How does an antibody grip a mostly helical surface where leucines, a methionine and a tyrosine lie among glutamates and amide side chains? Nonpolar groups gain from being covered, while polar groups pay for losing water unless they find a new partner. That is the problem posed by this site on a phage tail assembly protein from an Anaerolineales bacterium. The structures here are computed models, so every effect on binding is a prediction rather than a measurement.

Target sequence, possibly one domain of the protein: MHQEYEFQLPCGFYDELGQLHQFGRMRLATALDEMESLTNAQQQGNLNLLPALLLSRVITQLGPFAGVDGYMLQQLYAADVAYLSDLYLRLNSPENLQLQTTCPQCQVSYQVEVISR

Starting antibody Fv: VH: DVQLQESGPSLVKPSQTLSLTCSVTGDSSFFDVYSWIRKFPGNRLEYMGYVFTSGNTYYNPSLKSRISITRDTSKNQYYLDLNSVTTEDTATYYCANVIEMYWGQGTLVTVSA VL: DIVLTQSPATLSVTPGNSVSLSCRASQSISSNLHWYQQKSHESPRLLIKYASTRESGIPSRFRGRGRGTRFRLSINSVETEDFGMYFCQQNYDSTYTFGGGTKLEIK

Numbering runs sequentially along each chain. Binder residues are labelled VH or VL, and each mutant is compared with the parent sequence, meaning the best design up to that point.

VH F52S is predicted to destabilize the complex. The CDR-H2 phenylalanine lies across target E34, M35 and L38, whereas the serine mutant cannot be placed on the target with confidence. A small polar side chain probably leaves too much of this helix face uncovered.

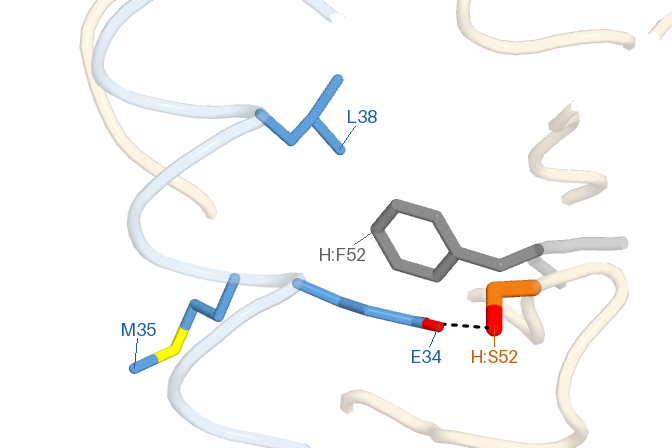
VH F52S beside target E34, M35 and L38, with the old side chain gray, the new one orange and target residues blue. The close-ups each come from a single predicted structure, whose polar contacts are dashed; the description keeps to bonds found in a majority of the models.

With VH F31L and VL N91M together, predicted binding is stronger. In CDR-H1, the phenylalanine meets target P51, L54, S85 and Y88, while the leucine settles against target L50 and L54. In CDR-L3, the asparagine rests on target Q42, which the methionine only grazes. VH Y50 also reaches target M35. A branched aliphatic side chain may fit well among the target's leucines, but the substitutions cannot be credited separately. Both enter the parent sequence.

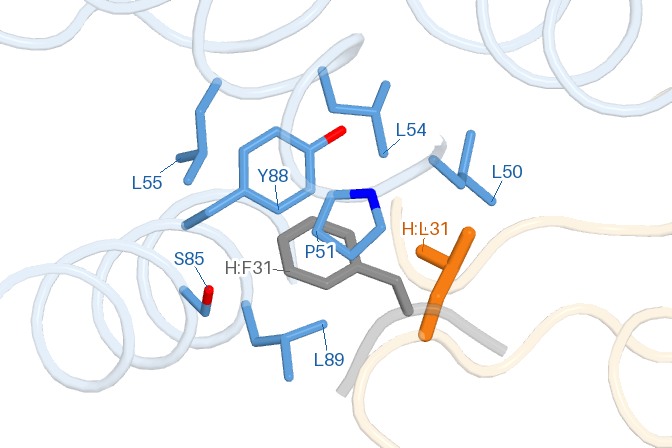
VH F31L among target L50, P51, L54, L55, S85, Y88 and L89.

VL N32G is predicted to diminish binding. This CDR-L1 asparagine hydrogen-bonds to both the backbone and side chain of target Q42, and glycine keeps no lasting contact. Amides pair well because each can donate and accept hydrogen bonds, so losing that pairing is a likely cost.

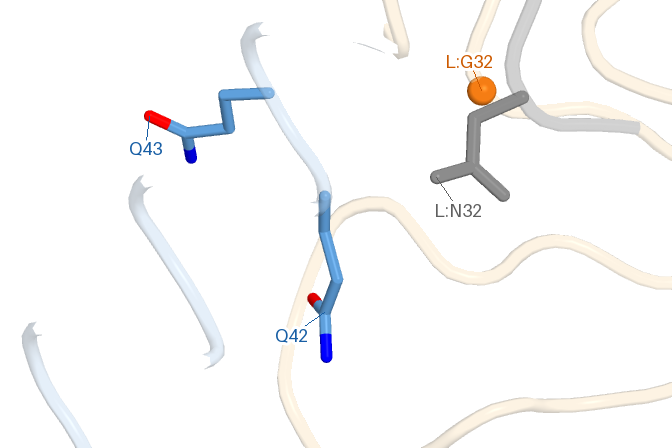
VL N32G near target Q42 and Q43.

The mutant VL Y96W is predicted to bind more tightly. The CDR-L3 tyrosine hydrogen-bonds to target Q42, whereas tryptophan leans against target L38. VL N32 loses its bond to the target Q42 backbone, but VH L31 adds target L55 and S85, and VH T53 meets target Y88. Broader nonpolar contact seems to outweigh the lost hydrogen bonds, and the tryptophan is kept.

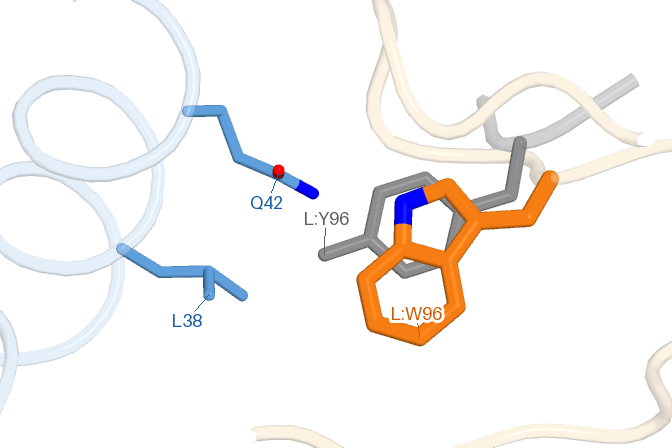
VL Y96W with target L38 and Q42.

For VH S54E, the modelled interaction gets much weaker. The CDR-H2 serine hydrogen-bonds to target E34. Glutamate touches target E34 and N92 but brings negative charges close together, which probably repel. The framework residue VH T73 also loses its hydrogen bond to target S93.

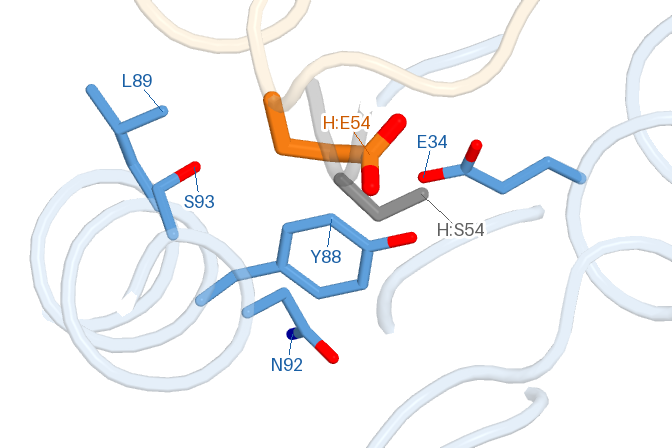
VH S54E near target E34, Y88, L89, N92 and S93.

VL W96E is predicted to destabilize the complex severely. The indole's contact with target L38 disappears, glutamate finds no stable partner, and the VH L31 and VH T53 contacts that arrived with tryptophan go too. A carboxylate is presumably a poor neighbor for leucine, which offers nothing to offset its charge.

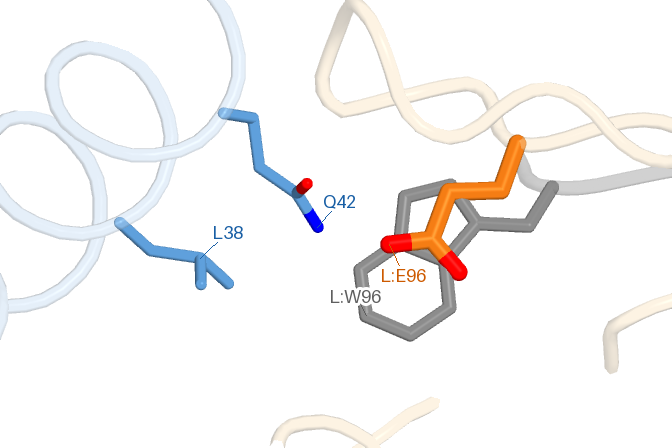
VL W96E with target L38 and Q42.

Combining VH S54N with VH I99G makes predicted binding far weaker. In the parent sequence, the serine bonds to target E34 and the CDR-H3 isoleucine nestles among target L47, N48, L50 and P51. The mutant has no reliable bound geometry. Emptying that largely nonpolar patch is a plausible cause, though the larger asparagine may contribute.

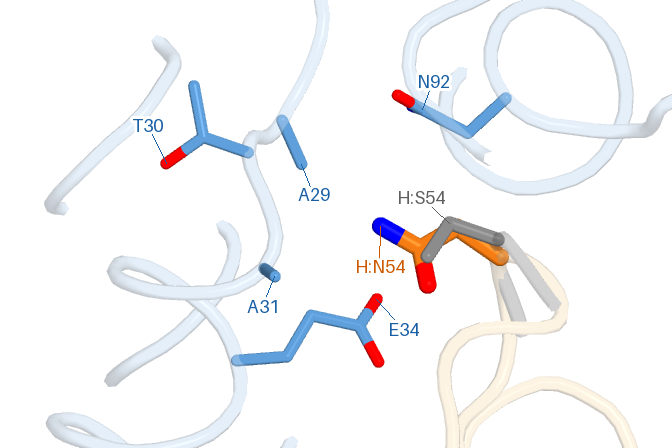
VH S54N near target A29, T30, A31, E34 and N92.

VH L31Y plus VH I99M is predicted to diminish binding sharply. Tyrosine gains a hydrogen bond to target E34 and touches target L50, L54 and Y88, but gives up the leucine's contacts with target P51, L55 and S85. Methionine retains target L47 and L50 while missing N48 and P51. The compact, branched side chains may fit better, although either substitution could account for the loss.

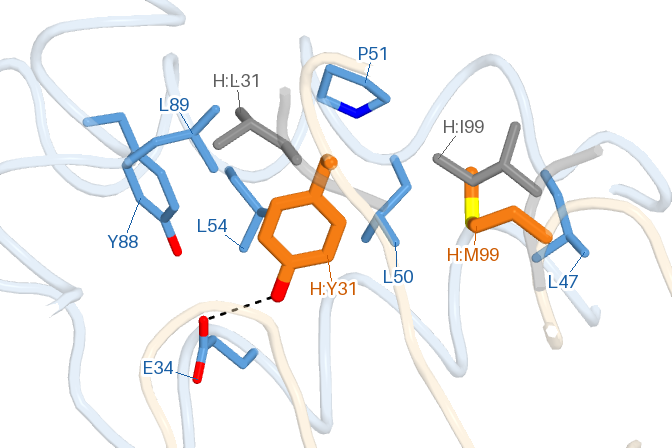
VH L31Y and VH I99M with target E34, L47, L50, P51, L54, Y88 and L89.

The pair VH F52M and VH S54T is predicted to bind much more weakly. Methionine keeps target E34 and L38 but loses M35. Threonine still hydrogen-bonds to target E34, adds a backbone bond to it and touches target N92. Meanwhile VL W96 parts from target L38. The extra bond evidently cannot make up for the rest, perhaps the missing flat ring or the threonine's added bulk.

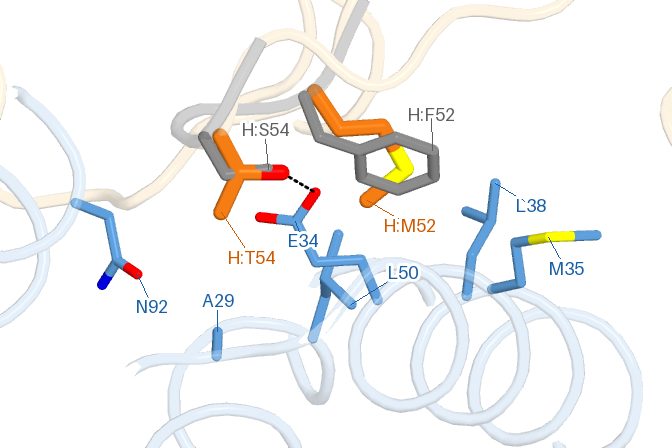
VH S54T and VH F52M with target A29, E34, M35, L38, L50 and N92.

VH S54A is predicted to stabilize the complex. The serine hydroxyl's bond to target E34 gives way to a backbone hydrogen bond, and alanine sits against target N92. A methyl group may let the loop satisfy the glutamate without having to strip water from a hydroxyl. The parent sequence takes on this alanine.

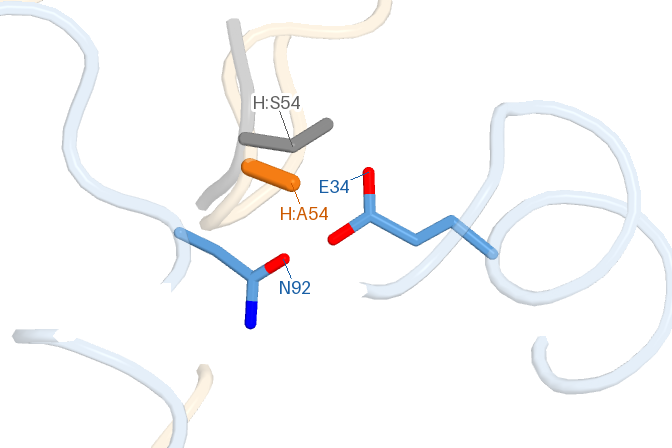
VH S54A beside target E34 and N92.

When VH T53G accompanies VL S31D, the modelled interaction gets far weaker. The CDR-H2 threonine rests against target Y88 and L89, while glycine merely brushes these and target E34. Neither serine nor aspartate at VL 31 holds a persistent contact. Lost packing or a looser CDR-H2 could be responsible, but an effect of the new charge cannot be excluded.

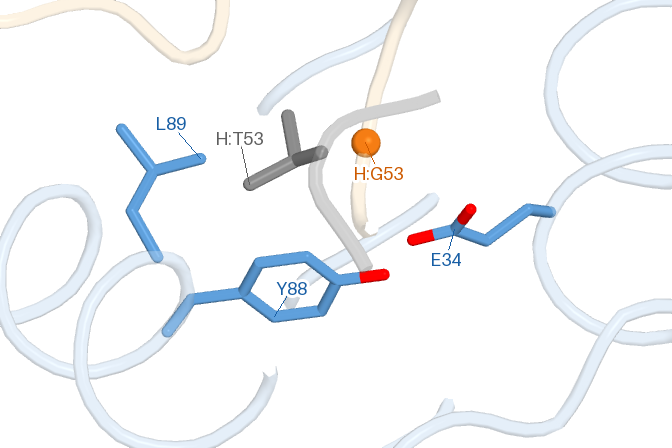
VH T53G near target E34, Y88 and L89.

VH N56K is predicted to diminish binding greatly. The CDR-H2 asparagine touches target A31 and hydrogen-bonds to target E34. Lysine touches both but forms neither that bond nor a salt bridge. Opposite charge alone appears insufficient here, perhaps because the long side chain cannot bring its tip to the carboxylate.

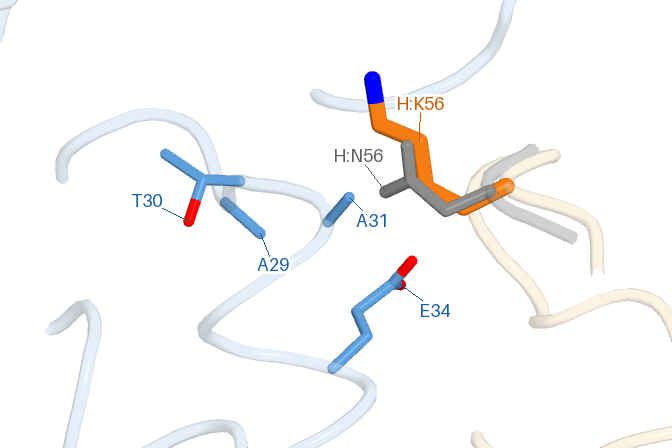
VH N56K near target A29, T30, A31 and E34.

With VL Y92G, predicted binding is weaker. This CDR-L3 tyrosine meets target Q43 in the starting design but has no sustained contact in the current parent sequence, and neither does glycine. The contacts do not explain the loss, though glycine might make the loop more flexible.

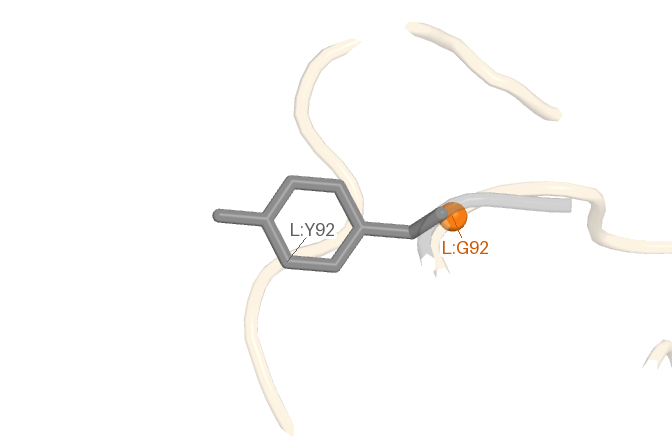
VL Y92G, with no target residue close enough to be drawn.

VH Y58F leaves predicted binding essentially unchanged. Either CDR-H2 ring lies against target M35, suggesting that the hydroxyl adds little. The parent sequence retains tyrosine.

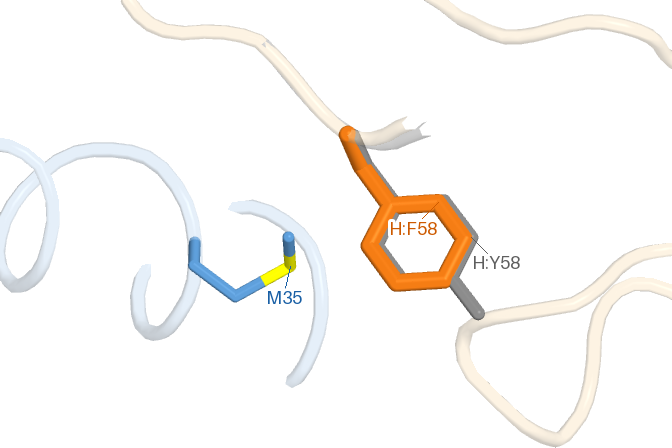
VH Y58F beside target M35.

VH T53G paired with VL M91N is predicted to destabilize the complex markedly. Glycine gives up the threonine's packing against target Y88 and L89, just skimming target L89 and E34. Restoring asparagine at VL 91 loses the backbone hydrogen bond that methionine now makes to target Q42, leaving only faint contact with target Q42 and L47. VH T73 and VL W96 also lose their target contacts. Both mutants containing VH T53G fare badly, which casts suspicion on it without isolating it.

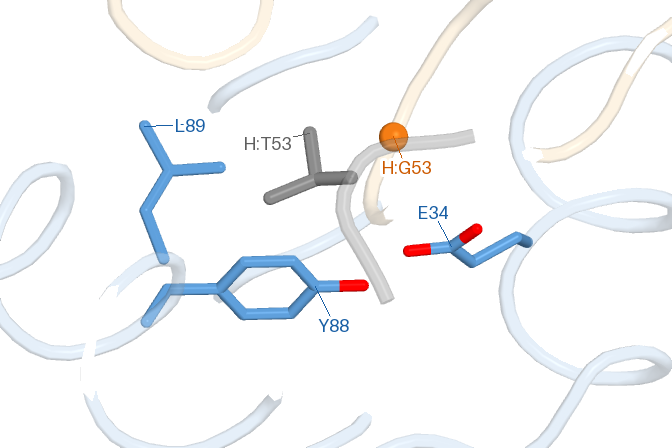
VH T53G with target E34, Y88 and L89.

The mutant carrying VH A54K and VH N56V is predicted to bind far more weakly. In the parent sequence both positions hydrogen-bond to target E34, but the mutant yields no dependable placement. Lysine may crowd the space that alanine fits, and valine has no polar group to replace the amide.

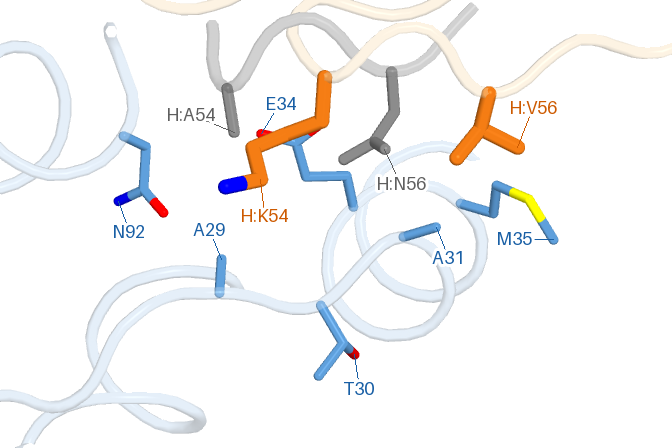
VH A54K and VH N56V with target A29, T30, A31, E34, M35 and N92.

The best design overall carries VH F31L, VH S54A, VL N91M and VL Y96W. Its modelled interface is confident, and its predicted binding is much stronger than that of the starting Fv.

Final sequence: VH: DVQLQESGPSLVKPSQTLSLTCSVTGDSSFLDVYSWIRKFPGNRLEYMGYVFTAGNTYYNPSLKSRISITRDTSKNQYYLDLNSVTTEDTATYYCANVIEMYWGQGTLVTVSA VL: DIVLTQSPATLSVTPGNSVSLSCRASQSISSNLHWYQQKSHESPRLLIKYASTRESGIPSRFRGRGRGTRFRLSINSVETEDFGMYFCQQMYDSTWTFGGGTKLEIK

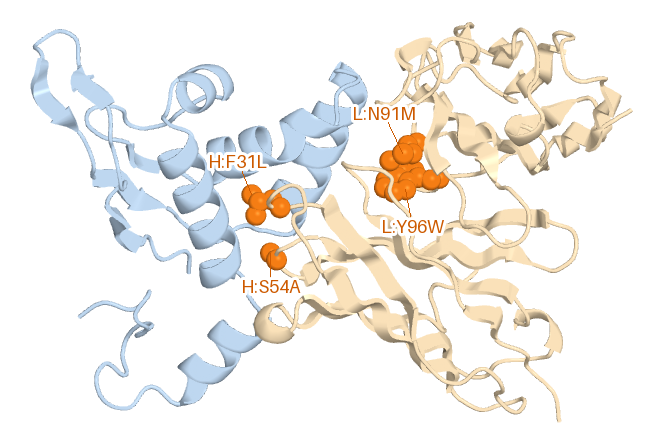
The final complex, with the target pale blue, the binder pale orange and side chains that differ from the start as orange spheres.

For this target, the predictions favor close nonpolar cover with well-placed neutral hydrogen bonds. Aromatic rings suit the target M35 and L38 face: phenylalanine at VH 52, tyrosine or phenylalanine at VH 58, and tryptophan at VL 96. Branched aliphatic side chains at VH 31 and VH 99 fit the patch running from target L47 to L55, and VH T53 covers target Y88 and L89. Support for those branched residues, and for VL M91, comes only from paired substitutions.

Target E34 is best met by the backbone of a small alanine at VH 54 and the amide of VH N56, while VL N32 is worth keeping near target Q42. The predictions argue against glutamate at VH 54 or VL 96, lysine at VH 56, and trimming interface side chains to glycine. They also caution against removing VL Y92 simply because it shows no direct contact.